The target is an XRE family transcriptional regulator from Lactococcus.

Target sequence: MENKLKISSDNIGNKEIMANNLKRLLDSQRLNPHQFSDIMGFKYTTVMNWMKANSYPRIDKIELIAKYFGVDKSDLVEAYNPIKVEQSSNQKMLDDVFSKLENKRQIRVLNFAKSEWDQQTTEKITAIDKHTKIYSEEDFERMAKKAVAFGGGELSNKDIEFLKLYLKNNTDRIKED

Starting binder sequence: SPMTGPATLEDLEEISDFISLARLMKLRAMEKLERQGTPEEYRAVSRHFESILAMAERGYAGALARL

Predicted complex (target, then binder):
């Protein structure tokens, strides 16, 4: 007798299950839907409709998505089951060693892992030809102000000067006067 | 001031492009500071980039909700 929340095959084709799984996987890679569509070569509006549960991806798209995230197709089409999560041998070894570290050394390992994660996702994003685009400082500042405003934020003068400084350090991305 | 009107697909693309460029700028800055900076400089620059990125990521979510 099954005594857990087993999900039947009637979850296959469920738009909300797919949308929830896509959101979870995107969050795990710190990707927004625009970045994901660019990486995969999907139309942004198609990805948006999957994320809103307005449509369901065809099987060829499901295979591509599963391959990208390194998961089984079932991890997309079925409700998420955290009990089934498989640990790699690297994860098992890390868990063992990490549990033996004093707190200050655990913090050092966590900071290194966060840095590696940030580098990994940034490399995926910047490998796309679209992201070799060159910007004027004025366009970059306008884009930054727009970005934070939609979330209710506001850039200080210090924030703007910080961004300008680091944009200038990226001369391959600035329009020359 | 906060955006309260509807968003366009172009708005979402511009916000995403800003986020992507800011992450590249952070990556390059952190690589340089890891070799040539102090721990205090590294943490301060990293925190400042992440503060701006967090605001922009909320901006993408806000624009998406208004699409």
């Amino acid at each position: 007798m099954e005594n857990k929340l087993k999900i039947s095959s009637d979850n296959i084709g469920n738009k909300e299950i797919m949308a929830n799984n896509l959101k979870r996987l995107l969050d795990s890679q710190r990707l927004n839907p625009h970045q994901f569509s660019d990486i995969m070569g999907f139309k942004y509006t198609t990805v948006m409709n999957w994320m809103k549960a307005n449509s369901y991806p065809r099987i060829d798209k499901i295979e591509l998505i599963a391959k990208y995230f390194g998961v089984d197709k079932s991890d997309l089409v079925e409700a998420y089951n955290p009990i089934k999560v498989e640990q790699s041998s690297n994860q098992k070894m890390l868990d063992d060693v990490f549990s033996k570290l004093e707190n200050k050394r655990q913090i050092r390992v966590l900071n290194f892992a966060k840095s590696e994660w940030d580098q990994q996702t940034t490399e995926k994003i910047t490998a796309i030809d679209k992201h070799t685009k060159i910007y004027s400082e004025e366009d970059f500042e306008r884009m930054a102000k727009k970005a934070v405003a939609f979330g209710g934020g506001e850039l200080s003068n210090k924030d703007i000067e910080f961004l300008k400084l680091y944009l200038k350090n990226n001369t391959d991305r600035i329009k020359e006067d | 001031s906060p955006m309260t009107g509807p968003a366009t697909l172009e708005d979402l693309e511009e916000i995403s492009d800003f986020i992507s460029l800011a992450r590249l700028m952070k990556l390059r800055a952190m690589e340089k500071l890891e070799r040539q900076g102090t721990p205090e400089e590294y943490r301060a620059v990293s925190r400042h980039f992440e503060s701006i990125l967090a605001m922009a990521e909320r901006g993408y979510a806000g624009a998406l909700a208004r699409l």

All structures and binding effects described here are computed predictions, and none has been measured.

The first design makes three mutations in helix 1 of the binder: L24M, M25H and L27M. Leu24 rests on target Thr126, Met25 lies against target Phe140, Leu163, Tyr166 and Leu167, and Leu27 meets target Gln119 and Thr122. Predicted affinity is essentially unchanged, so the starting binder remains the running best. Met24 moves to target His131, Met27 has no lasting partner, and His25 hydrogen bonds to the backbone of target Tyr166 while touching Leu167 and Asn170. The new polar contact may offset the lost hydrophobic packing.

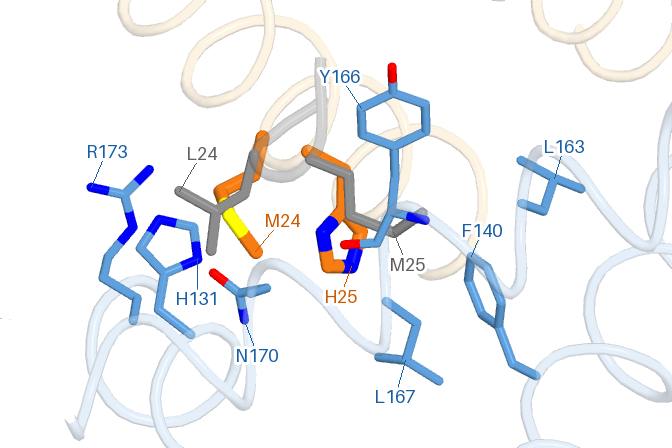
M25H and L24M, with old side chains in gray, new ones in orange, and target residues including His131, Tyr166 and Leu167 in blue. Each close-up shows one of several predicted models, with close polar atoms joined by dashes; some don't hold up in repeat predictions, and the text doesn't count them.

Next come L12I, F18Y and R66K. In helix 1, Leu12 touches target Tyr44, and Phe18 sits among target Phe140, Met143, Ala144, Ala147 and Leu163. Arg66, ending helix 2, leans on target Phe150 and hydrogen bonds to its backbone. Predicted binding is much weaker. The binder shifts, Ile12 loses its contact, Tyr18 misses target Ala147, and Lys66 lacks the hydrogen bond. A hydroxyl probably suits the nonpolar pocket poorly, though the other mutations may share the cost.

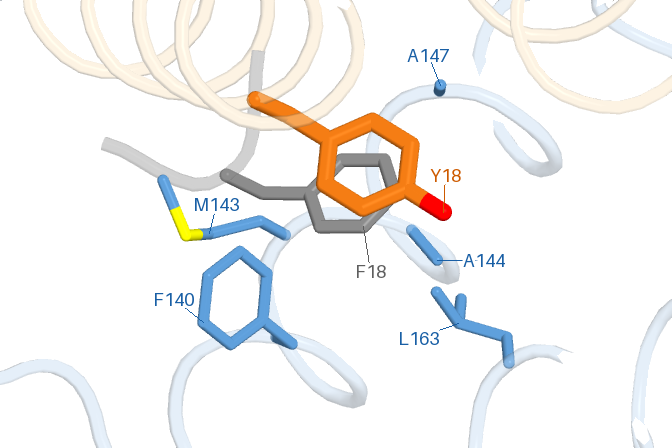
F18Y among target Phe140, Met143, Ala144, Ala147 and Leu163.

R28K and H48V alter one residue in each helix. Arg28 hydrogen bonds to target Asn170 and forms a salt bridge with Asp172, while His48 lies against target Lys158 and Phe162 and hydrogen bonds to Asp159. The design is inferior by the score. Lys28 only grazes target Asn170, and Val48 keeps just target Phe162. Both sites give up polar interactions, and either loss could explain the result.

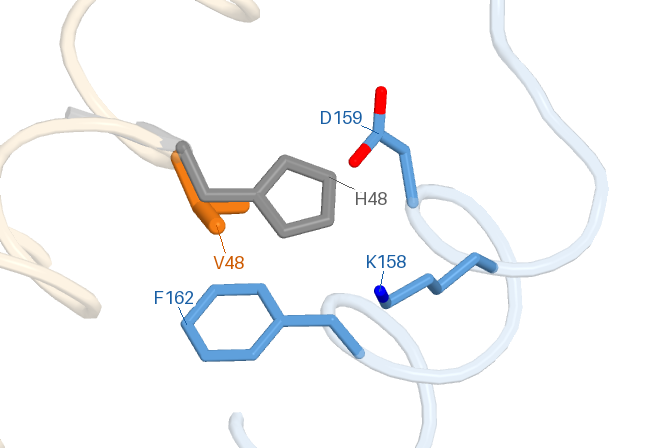
H48V beside target Lys158, Asp159 and Phe162.

Another design pairs M3W with R23M. Met3, in the binder's N-terminal loop, covers target Ala149 and Phe150. Arg23 in helix 1 pairs with target Asp118, touches Ile125 and bonds to the backbone of Arg30, close to that residue's positive charge. The pair is predicted to be harmless, but brings no gain and is not kept. Trp3 retains the same partners, and Met23 lies against target Arg30, Thr122 and Ile125. Relief from charge repulsion may balance the lost polar bonds.

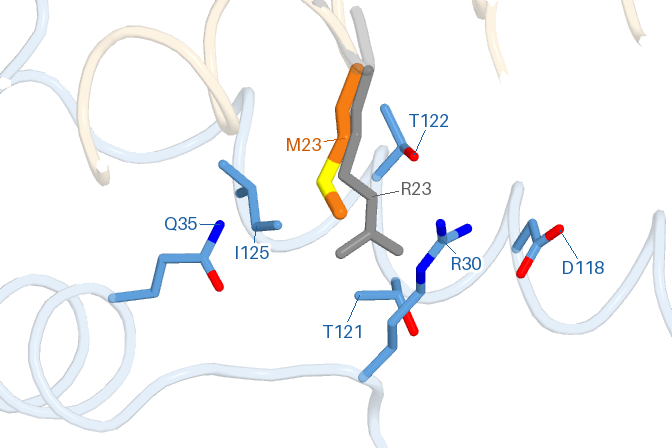
R23M with target Arg30, Asp118, Thr122 and Ile125.

E13D and L24D put two aspartates in helix 1, where Glu13 touches target His34 and Leu24 touches target Thr126. Predicted affinity rises, and this becomes the running best. Neither new residue does much directly: Asp13 has no stable contact and Asp24 just brushes target Asn170. The binder repositions, however, giving up some contacts with target Arg30, His34 and Tyr44, while binder Asp17 gains a hydrogen bond to target Tyr135 and binder Ile15 reaches target Lys146. The benefit plausibly comes from this new seating, which cannot be assigned to either mutation alone.

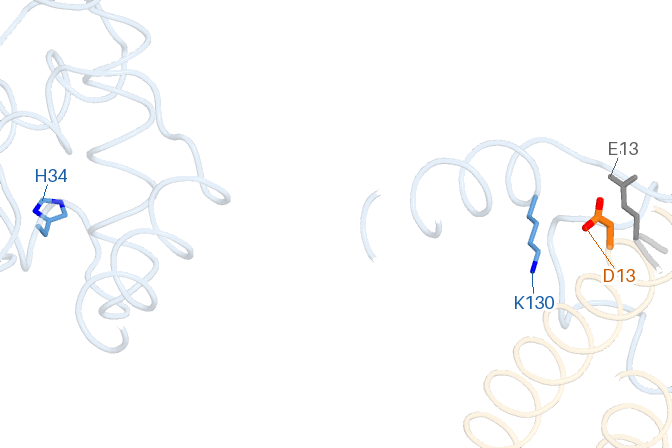
E13D with target His34 and Lys130.

On that background come A7S, F18L and R28Y. Ala7 in the loop touches target Phe150, Phe18 fills its hydrophobic pocket, and Arg28 lies on target Asn170 while pairing with Asp172. Predicted affinity falls sharply. In a shifted pose, Ser7 comes away from the target and Leu18 reaches only target Phe140 and Met143. Tyr28 trades the salt bridge for contacts that include target Ile125, Ile128 and a hydrogen bond to Arg173. An underfilled pocket is one likely contributor.

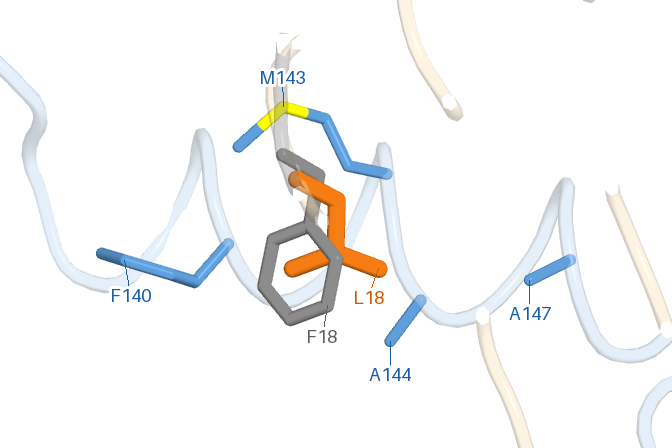
F18L near target Phe140, Met143, Ala144 and Ala147, with the old binder overlaid on the new pose.

M3A and M55R follow. Met3 covers target Ala149 and Phe150, with a main-chain hydrogen bond to Ala149, and Met55 in helix 2 contacts target Val148, Gly152 and Leu155. The design is level with the running best by the score and is set aside. Ala3 preserves the loop's contacts, suggesting that a long side chain is unnecessary there. Arg55 exchanges some packing for a salt bridge to target Asp159 and a bond to the Glu154 backbone, apparently an even trade.

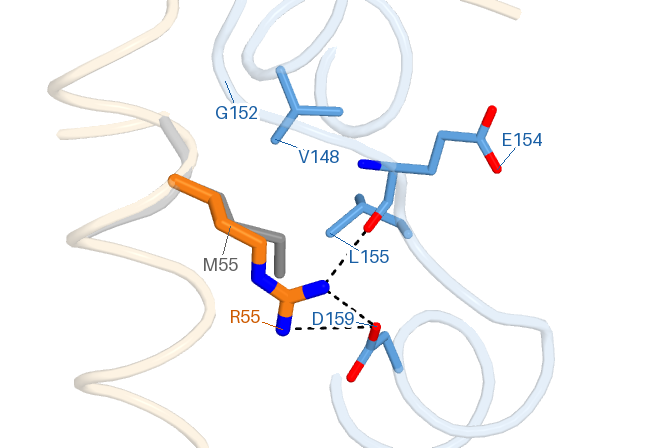
M55R with target Gly152, Glu154 and Asp159, the old binder superposed on the new pose.

D17E and Q36E both fall in helix 1. Asp17 touches target Lys130, hydrogen bonds to Tyr135 and forms a salt bridge with Arg173, whereas Gln36 has no persistent partner. Predicted binding is about the same, and the running best stands. Glu17 keeps both polar interactions and touches target Met143 in place of Lys130, while Glu36 stays free. Either length of acidic side chain seems able to serve at position 17.

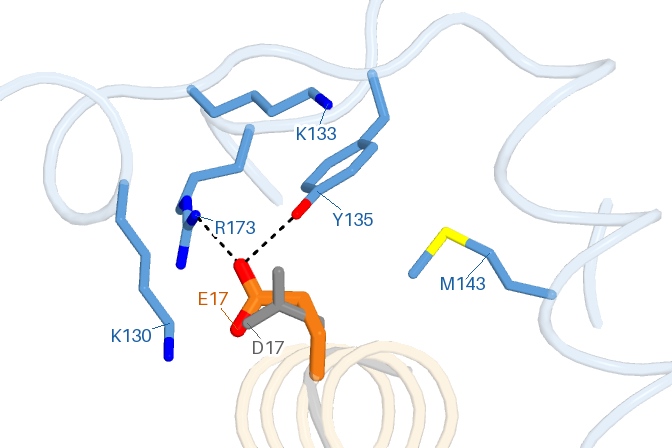
D17E amid target Lys130, Tyr135, Met143 and Arg173.

The next design combines D17E with M25W and R28Y. Asp17 links target Tyr135 and Arg173, Met25 nestles among target Phe140, Tyr166, Leu167, Asn170 and Thr171, and Arg28 pairs with target Asp172. The combination is expected to reduce affinity greatly. The binder moves, Trp25 extends to target Thr132, Tyr28 lies on target Ile125 and Ile128, and the salt bridges from binder positions 17 and 28 disappear. Since D17E was tolerated before, the two bulky aromatics are the likelier cause.

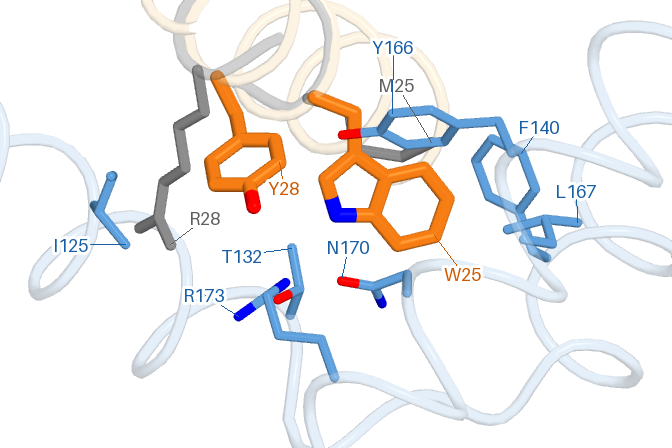
M25W and R28Y with target Ile125, Thr132, Tyr166 and Asn170, the old binder laid over the new pose.

E14N, D17E and M25T are then tried together. Glu14 forms salt bridges with target Arg142 and Lys146, Asp17 holds target Tyr135 and Arg173, and Met25 spans the target patch around Phe140 and Leu167. The design is superior by the score, and all three mutations enter the running best. Asn14 lies against target Met143 and hydrogen bonds to its backbone, Glu17 keeps its polar partners, and Thr25 contacts target Tyr166, Leu167 and Thr171. Binder Leu21 now reaches target Leu167 too. Smaller residues at 14 and 25 may let helix 1 settle better, outweighing the lost salt bridges, but their effects are not separated.

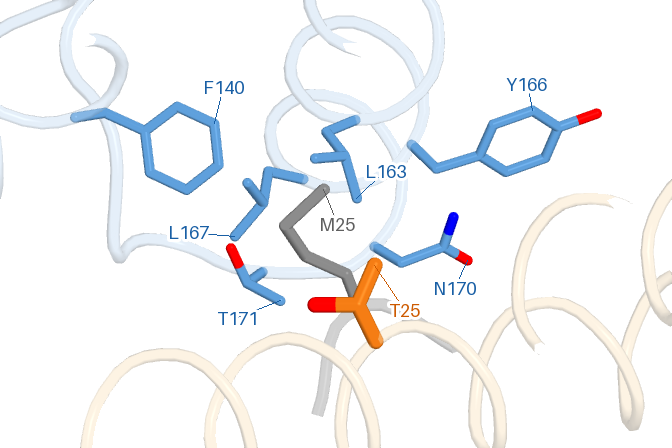
M25T among target Phe140, Tyr166, Leu167 and Thr171.

In helix 2, H48R and G62A replace a histidine that engages target Asp159 and Phe162 and a glycine that skims target Phe150. Predicted affinity holds steady, and neither is carried forward. Arg48 forms a salt bridge with target Asp159 and still lies on Phe162, so it seems to do the histidine's job. Ala62 meets target Phe150 more fully, but binder Met55 loses packing, which may cancel any gain.

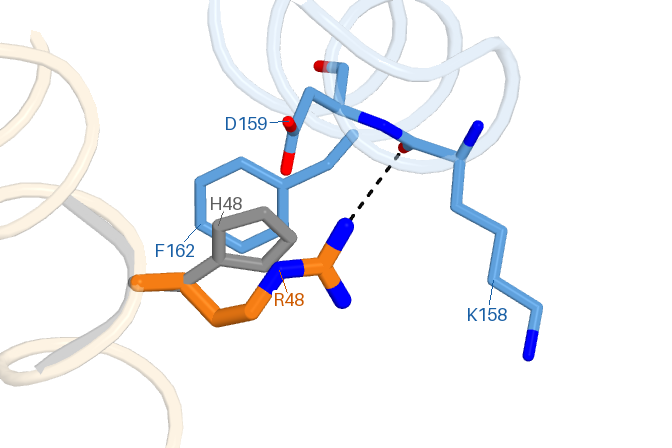
H48R beside target Lys158, Asp159 and Phe162, with the old binder aligned to the new pose.

T25Q, F49M and M55H involve both helices. Thr25 touches target Tyr166, Leu167 and Thr171, Phe49 sits against target Phe162 and Tyr166, and Met55 against target Val148, Gly152 and Leu155. The set is predicted to be very harmful. Gln25 retains only target Leu167, Met49 leaves the aromatic rings for target Leu163, and His55 touches target Leu155 and bonds to the Gly152 backbone. Binder Lys32 also loses its hydrogen bonds to target Asn169 and Asn170. Reduced packing on target Phe162 and Tyr166 is a reasonable suspect.

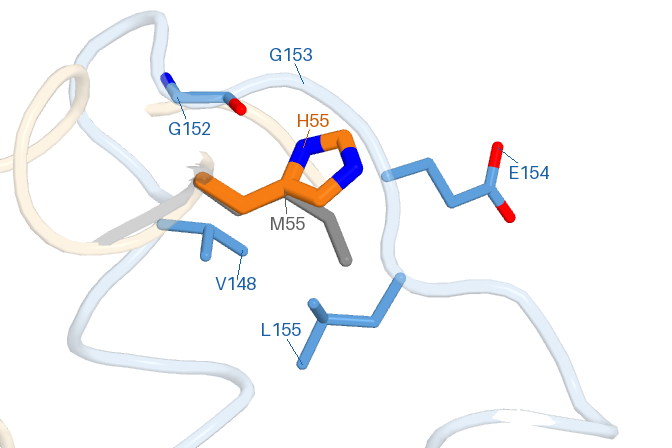
M55H near target Val148, Gly152 and Leu155, with the old binder overlaid on the new pose.

P2G and R58Q change the loop's Pro2, in glancing contact with target Ala149, and Arg58 of helix 2, which hydrogen bonds to the backbone of target Gly152. Predicted binding is weaker. Gly2 merely brushes target Phe150, and Gln58 grazes target Gly151 without the bond. Binder Met55 loses packing as well. Glutamine may be too short to hold this target loop, or glycine may make the binder's own loop too flexible.

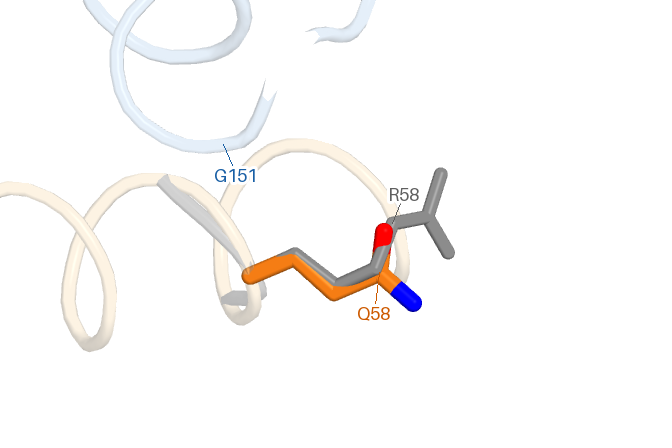
R58Q next to target Gly151, the old binder superposed on the new pose.

With R28E and F49H, the residues replaced are Arg28, resting on target Asn170, and Phe49, on target Phe162 and Tyr166. The design is far inferior by the score. Glu28 hardly reaches target Asn170, and His49 keeps target Phe162 but loses Tyr166. A smaller, more polar ring probably covers this aromatic surface poorly, although the charge reversal at binder position 28 could also matter.

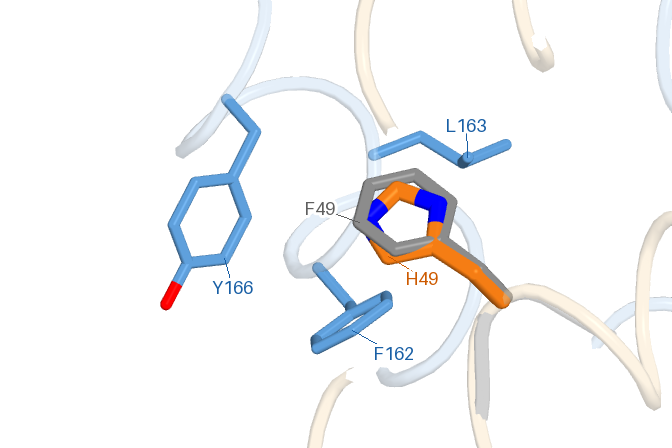
F49H with target Phe162, Leu163 and Tyr166, the old binder laid over the new pose.

F18L is next paired with I52E. Phe18 occupies its pocket, and Ile52 in helix 2 contacts target Leu155, Asp159, Phe162 and Leu163. Predicted affinity falls steeply. Leu18 no longer reaches target Ala147 or Leu163, and Glu52 loses target Leu155 while bringing a negative charge close to Asp159. Poorer filling and repulsion probably both contribute.

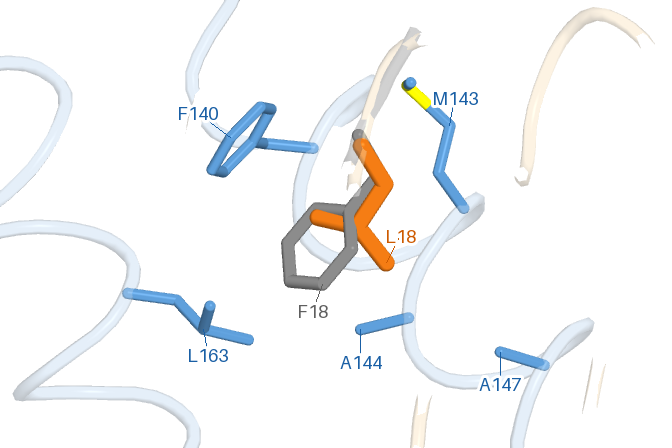
F18L among target Phe140, Met143, Ala147 and Leu163, with the old binder aligned to the new pose.

E17H and G59Q act on Glu17, the partner of target Tyr135 and Arg173, and on Gly59 in helix 2, which lightly contacts target Ala147, Phe150 and Gly152. Together they are expected to reduce affinity substantially. His17 makes neither the hydrogen bond nor the salt bridge, Gln59 meets target Val148, and the pose shifts, parting binder Met3 from target Ala149. The missing carboxylate may be responsible, as may added bulk where glycine allowed a close approach.

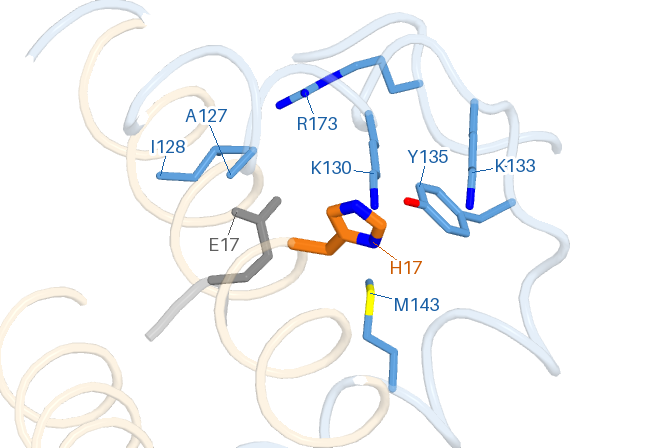
E17H with target Tyr135, Met143 and Arg173.

M3F and E17V replace Met3, on target Ala149 and Phe150, and Glu17, bonded to target Tyr135 and Arg173. The pair is predicted to be harmful. Phe3 keeps the loop's contacts, whereas Val17 touches target Tyr135 and Met143 with no polar bonds, and binder Phe18 loses part of its packing. Because position 3 has accepted both tryptophan and alanine, losing the acid is the more likely explanation.

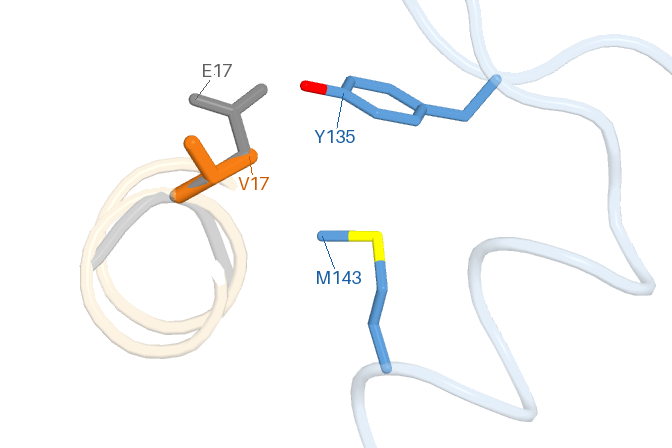
E17V beside target Tyr135 and Met143, with the old binder overlaid on the new pose.

The best design overall carries E13D, E14N, D17E, L24D and M25T. Its predicted binding is much stronger than that of the starting binder, and its interface is modelled with confidence.

Final sequence: SPMTGPATLEDLDNISEFISLARDTKLRAMEKLERQGTPEEYRAVSRHFESILAMAERGYAGALARL

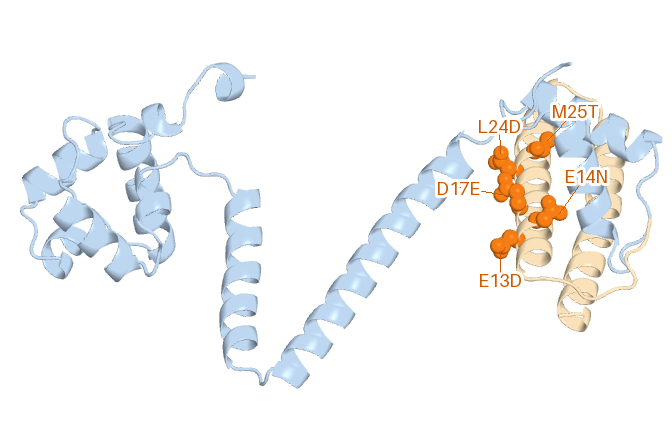
The whole final complex, with the target in pale blue, the binder in pale orange, and side chains that differ from the start as orange spheres.

The predictions favor a binder seated on the target's C-terminal region, from Tyr135 to Arg173, and the early contacts around target His34 and Tyr44 appear dispensable. Since mutations came in groups, preferences at single positions are inferences. The favored core is hydrophobic: Phe18 in the pocket around target Phe140, Leu21 beside it, Phe49 on target Phe162 and Tyr166, and Ile52 against target Leu155 and Leu163. Compact residues such as Asn14 and Thr25 fit alongside.

Around that core, the predictions favor an acid at binder position 17 for target Tyr135 and Arg173, histidine or arginine at 48 for target Asp159, arginine at 28 near target Asn170, and arginines at 58 and 66 for the backbone of target Gly152 and Phe150. Binder position 3 seems to tolerate very different sizes. The changes to avoid are those seen in designs with weaker predicted binding: replacing either core phenylalanine or Arg28, removing the acid at 17, introducing one at 52, or adding bulk with tryptophan at 25 or glutamine at 59.